User: What is the target? Here are the starting sequences.

Target: MEKIGIIRCEKNETTCPLVGCIKPIAGKAQAYKDYEDPQLMGVFTCRCPGDNVVELAGIMKKKGIEFIHFPTCLFSTKTEDGWASEPGGFCGKLPELMKAVHEATGLPVVAGTGHLPKGHIVEVVK

Nanobody binder: QVQLQESGGGLVQAGGSLRLSCAASRSIFHVNIVNWYRQPPGMQRELVATIDSYDRTNYADSVKGRFTISRDRARNTVYLQMNSLKPEDTGVYYCNAKVNRVRSDTPLDYWGQGTQVTVSS

In silico complex, binder last:
Amino acid sequence: MEKIGIIRCEKNETTCPLVGCIKPIAGKAQAYKDYEDPQLMGVFTCRCPGDNVVELAGIMKKKGIEFIHFPTCLFSTKTEDGWASEPGGFCGKLPELMKAVHEATGLPVVAGTGHLPKGHIVEVVK
Amino acid sequence: QVQLQESGGGLVQAGGSLRLSCAASRSIFHVNIVNWYRQPPGMQRELVATIDSYDRTNYADSVKGRFTISRDRARNTVYLQMNSLKPEDTGVYYCNAKVNRVRSDTPLDYWGQGTQVTVSS
Repeated sequence: MEKIGIIRCEKNETTCPLVGCIKPIAGKAQAYKDYEDPQLMGVFTCRCPGDNVVELAGIMKKKGIEFIHFPTCLFSTKTEDGWASEPGGFCGKLPELMKAVHEATGLPVVAGTGHLPKGHIVEVVK
Repeated sequence: QVQLQESGGGLVQAGGSLRLSCAASRSIFHVNIVNWYRQPPGMQRELVATIDSYDRTNYADSVKGRFTISRDRARNTVYLQMNSLKPEDTGVYYCNAKVNRVRSDTPLDYWGQGTQVTVSS
């Protein structure tokens, strides 16, 4: 059983209920396809530019979370043809945030949840 | 599938400079490890430069101070700037990416087809 945390972004907090990020966990789909039995154990909101992220990710680690995911919309955008990596998503700091979380927790930090662009290779800091 | 394509090789006189590029067909250069290798004529492939997940760099002793590896995340491209070239730098230069996997401790290896660099005396 893989214990998963999600760090969502405040920028779409009022418009996105995370169904696209969470629903694929049950089906072991999208960014979760290589897990045996993924279980969502926690979610928190990154307050841009992310001053709260290291402390809360540390709490996730202490509470037994084993993998931390950032949503796909941080690095991709929805187009008429589906989700695409060009021109990118709404988080310009995603690589830096992923590295900071990994340094603080030692956990694998995964860029992606649902709605991965077709053919997308999931990036992981570990 | 990820394809890596090197470019920027060619013939240059000793003391000259070249800039090699490695472009990936998928967005994989944000946090993954990228290496440059070279294969001199009649010799085995050798590691030249590395850039890791944290943009830390490492170089073979034979190229320190002359070569610089860098990454442009927006263009999904890694570069090798080669200065003060010597005839012994002649060889085929290969780009290699080590892409982390979520569940495995062994990263996937991707290789380009190589670009020829020839340094004349």

Reply: It is a CGGC domain-containing protein from Desulfatibacillum. The structures and binding outcomes discussed here all come from computational prediction, not from measurement.

User: Where does the nanobody sit?

Reply: Its CDR1 and CDR3 loops lie along the target's final stretch, from Gly119 to Lys126. CDR1 and CDR2 meet the helix carrying Pro95 and Lys99, and CDR3 also reaches the target's Glu2, Asp34 and Tyr35. Numbering is sequential along each chain, not by an antibody scheme.

User: The first step is Ser53Ile in CDR2, where the serine only grazes the target's Lys99. What is it likely to do to binding?

Reply: Likely nothing, according to the prediction. Isoleucine rests against the target's Lys99 and Val125, while the binder's Arg103 loosens against the target's Glu2. The changes may cancel out, and the starting design remains the incumbent, the best so far.

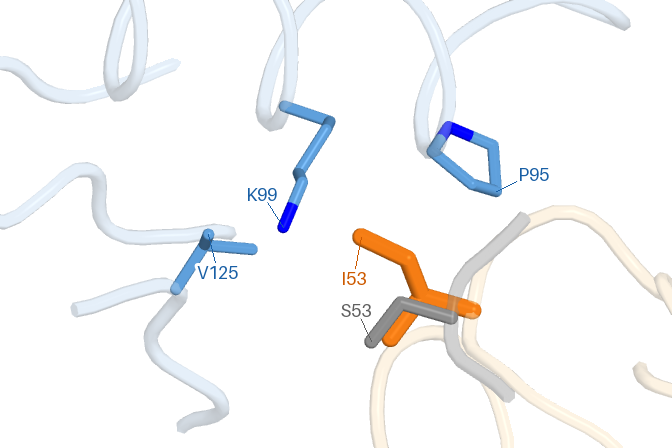
Ser53Ile near the target's Pro95, Lys99 and Val125, with the old side chain gray, the new one orange and target residues blue. Each close-up shows one of several predicted models, with close polar atoms joined by dashes; only those that persist from model to model count as bonds in the text.

User: Asp105 in CDR3 just brushes the target's Lys126. Is Asp105Tyr an upgrade over the incumbent?

Reply: No, it is a predicted downgrade and is dropped. The variant has no reliable modelled placement, so the cause is uncertain. Losing a negative charge near the lysine, or adding a bulky ring, could be responsible.

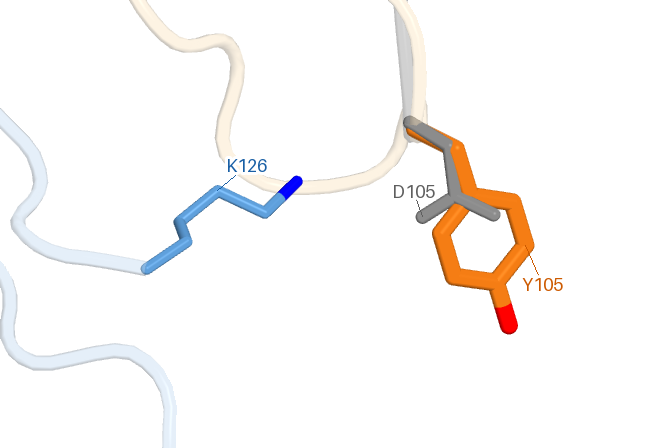
Asp105Tyr beside the target's Lys126.

User: Val102 in CDR3 nestles against the target's Tyr35, Phe67 and Val110, with a backbone hydrogen bond to Lys126. What verdict would you give Val102Phe?

Reply: Unfavourable; predicted binding goes down, so valine stays. There is no trustworthy pose to inspect, but this hydrophobic spot may be too small for a phenyl ring.

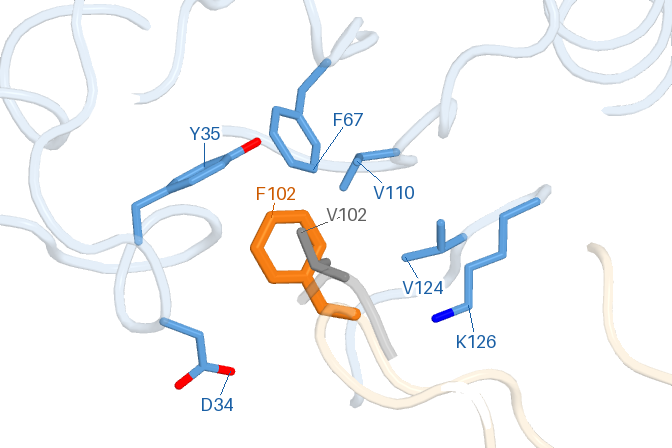
Val102Phe among the target's Tyr35, Phe67, Val110 and Lys126.

User: Ser27 in CDR1 skims the target's Ile121 and Glu123, and Tyr54 in CDR2 leans on its Lys99, His102 and Glu103. Is Ser27Met+Tyr54Ile a gain-of-affinity pair?

Reply: Yes, predicted affinity improves, and this becomes the incumbent. Met27 reaches the target's Phe75, Ser85, Pro117 and His120, while Ile54 settles on its Pro95, Glu96 and Lys99. The binder's His30 also meets Phe75, and its framework Ala74 and Arg75 gain contact with the target's Pro87 and a salt bridge to Glu86, respectively. The binder's Arg26 loses a hydrogen bond to Gly119. Broader nonpolar contact plausibly helps, but neither mutation can take the credit alone.

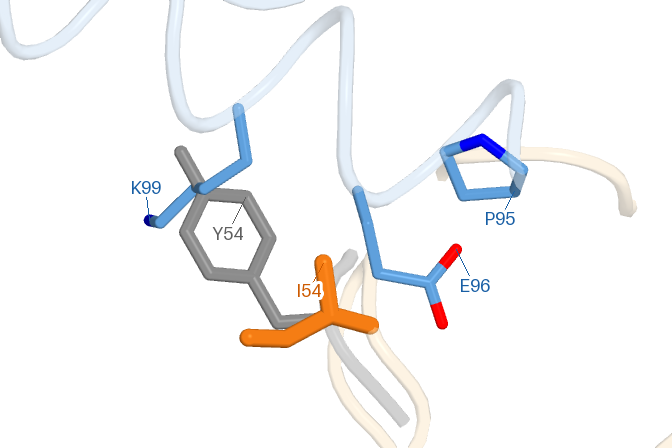
Tyr54Ile against the target's Pro95, Glu96 and Lys99.

User: In this incumbent, Ser53 lightly touches the target's Pro95 and Lys99, while Arg103 in CDR3 contacts its Asp34 and forms a salt bridge with Glu36. What is Ser53Gly+Arg103Gly likely to do?

Reply: Likely diminish predicted binding sharply, so neither is kept. Gly53 hardly reaches Pro95, and Gly103 makes no lasting target contact. The lost salt bridge is a reasonable suspect, although glycines also loosen loops and the two effects cannot be separated.

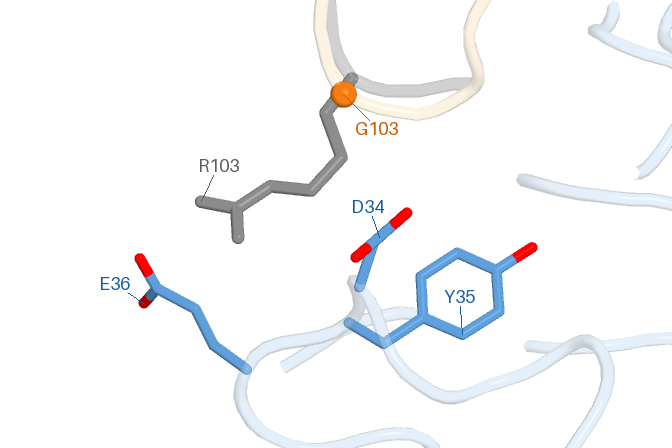
Arg103Gly near the target's Asp34, Tyr35 and Glu36.

User: Asn100 in CDR3 lies against the target's Val124 and Lys126 and hydrogen bonds to the Val124 backbone. Is Asn100Thr an upgrade?

Reply: No, the prediction is a downgrade, and asparagine stays. Threonine touches the same residues but misses the hydrogen bond, probably because its hydroxyl has less reach than the amide. The binder's Arg26 and Ile28 also slip off the target's Ile121.

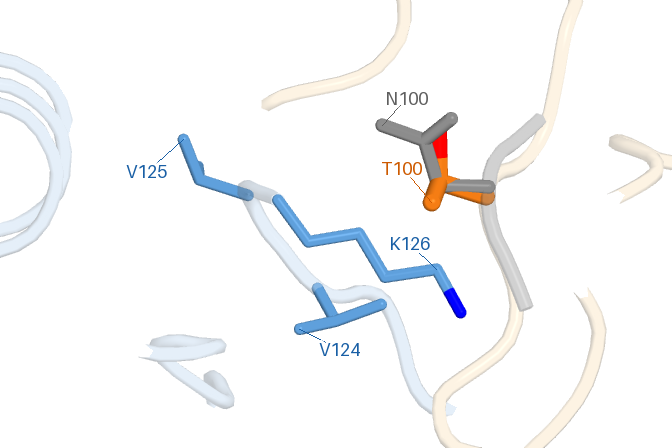
Asn100Thr alongside the target's Val124, Val125 and Lys126.

User: Val31 in CDR1 sits among the target's Pro95, Met98, Glu123 and Val125, with a backbone hydrogen bond to Glu123. What is your verdict on Val31Ser?

Reply: Strongly unfavourable; predicted binding falls a long way, and the mutation is discarded. Serine keeps the backbone bond and adds another hydrogen bond to Glu123, but leaves Pro95, Met98 and Val125. The framework contacts with the target's Glu86 and Pro87 also go. A polar bond seems poor compensation for emptying a hydrophobic pocket between helix and strand.

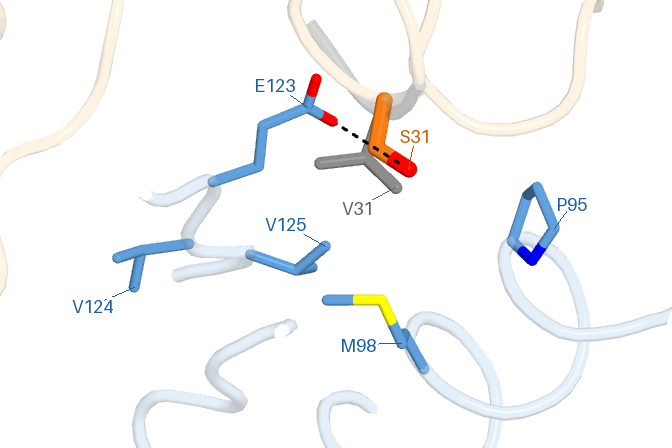
Val31Ser among the target's Pro95, Met98, Glu123 and Val125.

User: Ile54 in CDR2 covers the target's Pro95, Glu96 and Lys99. Is Ile54Asp a gain-of-affinity substitution?

Reply: No, it reduces predicted affinity, so isoleucine stays. Aspartate touches only Lys99. The binder's Met27 and His30 lose the target's His120 and Phe75, respectively, and the salt bridge to Glu86 breaks. Despite the lysine, this helix face appears to prefer a nonpolar partner, and Glu96 may repel an acid.

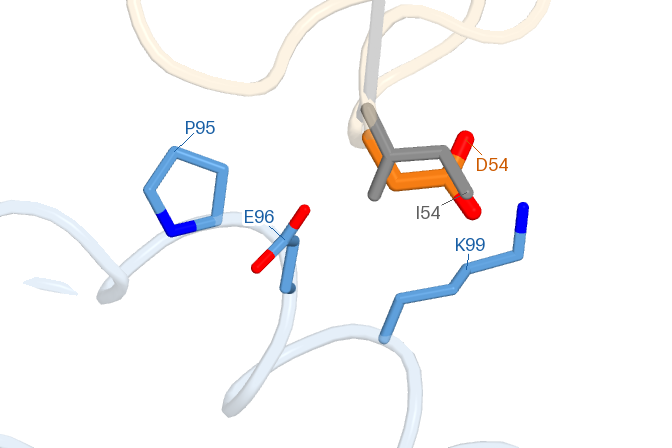
Ile54Asp beside the target's Pro95, Glu96 and Lys99.

User: Arg26 in CDR1 now rests on the target's Gly119 and Ile121. What is Arg26Pro likely to do to binding?

Reply: Likely enhance it, the prediction says, making this the new incumbent. Proline keeps only Ile121, and the binder's Met27 loses the target's His120, so contacts do not explain the gain. Proline may stiffen the loop in a useful shape.

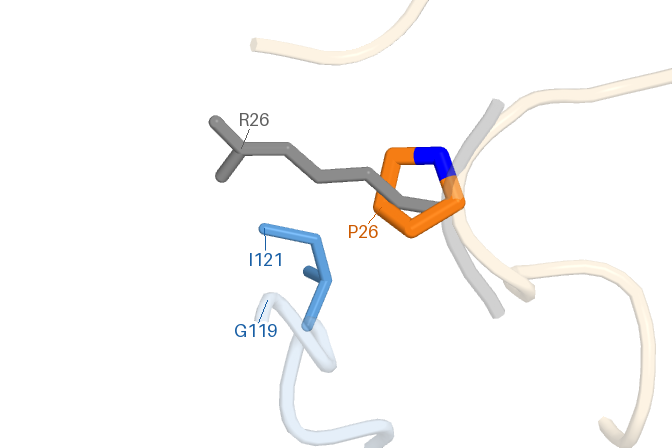
Arg26Pro next to the target's Gly119 and Ile121.

User: In CDR1, Val31 still occupies its pocket by the target's Pro95, Met98 and Val125, and Asn32 hydrogen bonds to the target's Glu123. Is Val31Asp+Asn32Ala an upgrade?

Reply: No, it is a large predicted downgrade, with no dependable pose, and both are dropped. Aspartate would put a charge in a hydrophobic pocket beside an acid, while alanine cannot make a side-chain hydrogen bond. The result fits the serine variant at position 31, but either mutation could contribute.

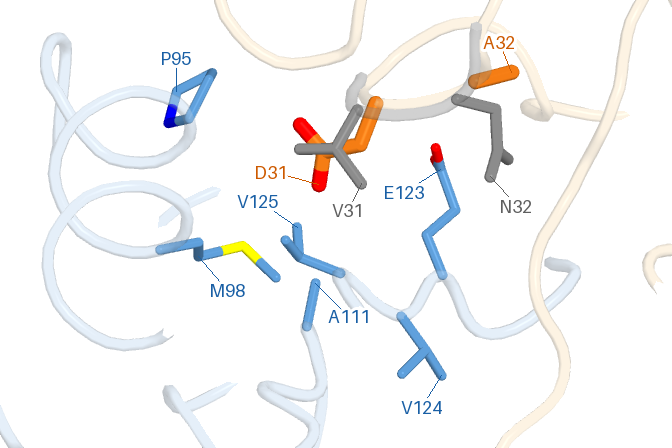
Val31Asp+Asn32Ala near the target's Pro95, Met98, Glu123 and Val125.

User: Arg101 in CDR3 contacts the target through a backbone hydrogen bond to Lys126. How would you judge Arg101Ile?

Reply: Unfavourable; predicted binding goes down, and arginine stays. The backbone bond survives, so the contacts offer no explanation. A beta-branched side chain might alter the loop's preferred shape.

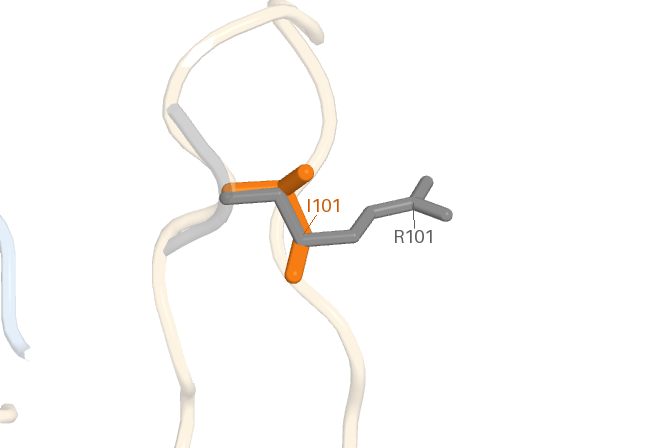
Arg101Ile, with no target residue close enough to be drawn.

User: Arg103 in CDR3 currently forms a salt bridge with the target's Glu2 and lies against its Asp34 and Tyr35. Does Arg103Glu gain affinity?

Reply: No, it greatly reduces predicted affinity and is rejected. No convincing pose emerges, but glutamate would face the target's acidic Glu2, Asp34 and Glu36. Together with the glycine variant, this suggests that the patch favours a positive charge.

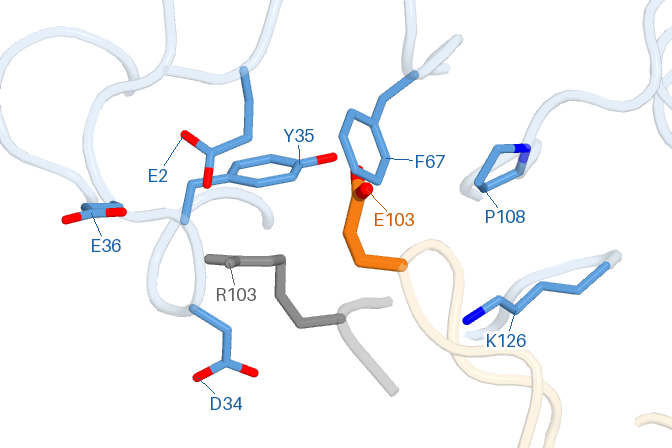
Arg103Glu near the target's Glu2, Asp34, Tyr35 and Glu36.

User: His30 in CDR1 hydrogen bonds to the target's Glu123 through both backbone and side chain. What is His30Leu likely to do?

Reply: Likely enhance binding, by a large predicted margin, and it becomes the incumbent. Leucine gives up the side-chain bond, keeps the backbone one and lies against the target's Phe75. New backbone hydrogen bonds run from the binder's Phe29 and Asn32 to Glu123, and from its Ala74 to the target's Ser85. A nonpolar fit against Phe75 may seat the whole loop more closely.

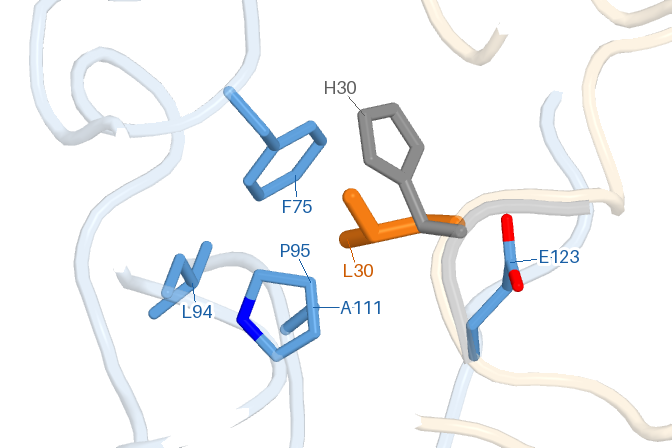
His30Leu among the target's Phe75, Leu94, Pro95 and Glu123.

User: The binder's Val99 in CDR3 makes only glancing contact with the target's Ile121. Is Val99Thr an upgrade?

Reply: No, it is a predicted downgrade, so valine stays. Threonine touches the target's Glu123, and CDR1 rearranges. The binder's Pro26 and Ile28 leave Ile121, Ile28 moves to the target's Phe75, Ser85 and His120, and Met27 loses Ser85. Valine may support CDR1 in a way that the more polar threonine does not.

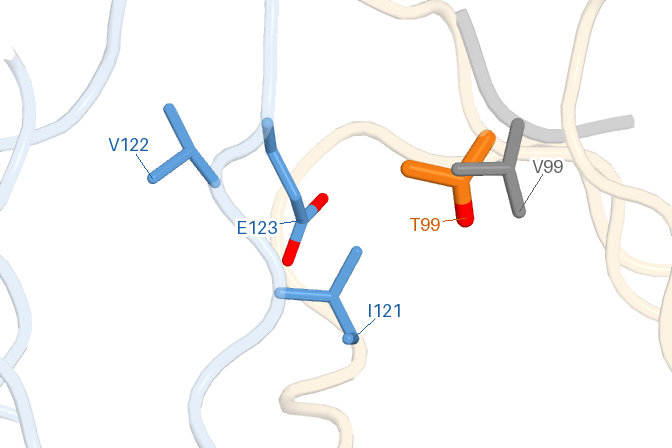
Val99Thr beside the target's Ile121, Val122 and Glu123.

User: Arg56 in CDR2 sits close to the target's Lys99, which is also positive. What verdict would you give Arg56Ile?

Reply: Neutral; predicted binding is flat, and the incumbent stands. Isoleucine removes that pairing but finds no stable contact, while the binder's Arg75 regains a salt bridge with the target's Glu86. Any repulsion was probably weak, perhaps screened by water.

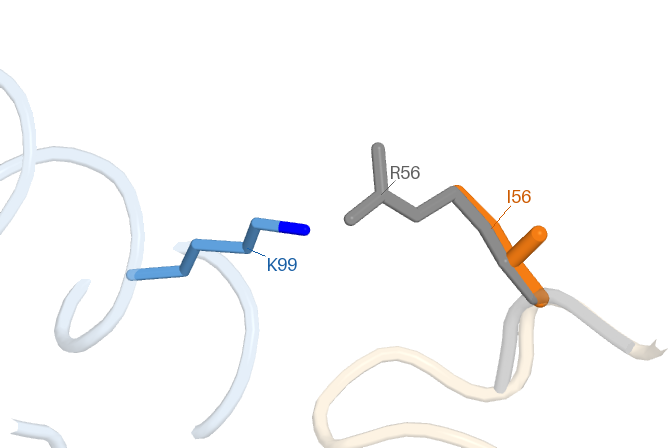
Arg56Ile near the target's Lys99.

User: Asp105 in CDR3 still just brushes the target's Lys126. Is Asp105Glu a gain-of-affinity substitution?

Reply: No, predicted affinity is essentially unchanged, and aspartate stays. Glutamate makes the same faint contact. Since tyrosine fared worse, retaining charge or avoiding a ring may matter more here than the acid's length.

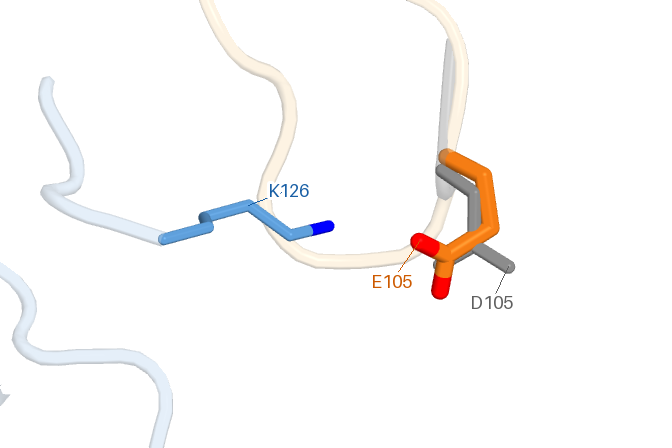
Asp105Glu beside the target's Lys126.

User: Which design is best overall?

Reply: The one carrying Arg26Pro+Ser27Met+His30Leu+Tyr54Ile. It has a confidently modelled interface and is predicted to bind far better than the start.

Final sequence: QVQLQESGGGLVQAGGSLRLSCAASPMIFLVNIVNWYRQPPGMQRELVATIDSIDRTNYADSVKGRFTISRDRARNTVYLQMNSLKPEDTGVYYCNAKVNRVRSDTPLDYWGQGTQVTVSS

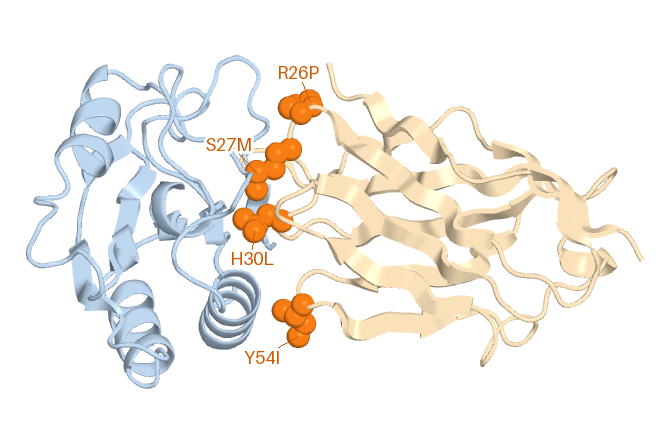
The whole final complex, with the target pale blue, the binder pale orange and side chains that differ from the start as orange spheres.

User: What does this target want from a binder?

Reply: The predictions favour backbone hydrogen bonds along the target's final stretch, flanked by well-fitted hydrophobic side chains. Binder residues 29 to 32 bond to Glu123, residues 101, 102 and 104 bond to Lys126, and the Asn100 amide reaches the Val124 backbone.

Around these, they favour the binder's Leu30 against the target's Phe75, Val31 among Pro95, Met98 and Val125, and a compact Val102 against Tyr35, Phe67 and Val110. Proline suits binder position 26, and Met27 and Ile54 help as a pair. Binder position 103 appears to need a positive side chain facing the acidic patch.

They disfavour polar residues at binder positions 31 and 99, acids at 54 and 103, aromatic rings at 102 and 105, and threonine at 100. Arg101 is also worth keeping, though only its backbone meets the target. Isoleucine at 53 or 56 and glutamate at 105 bring no predicted benefit.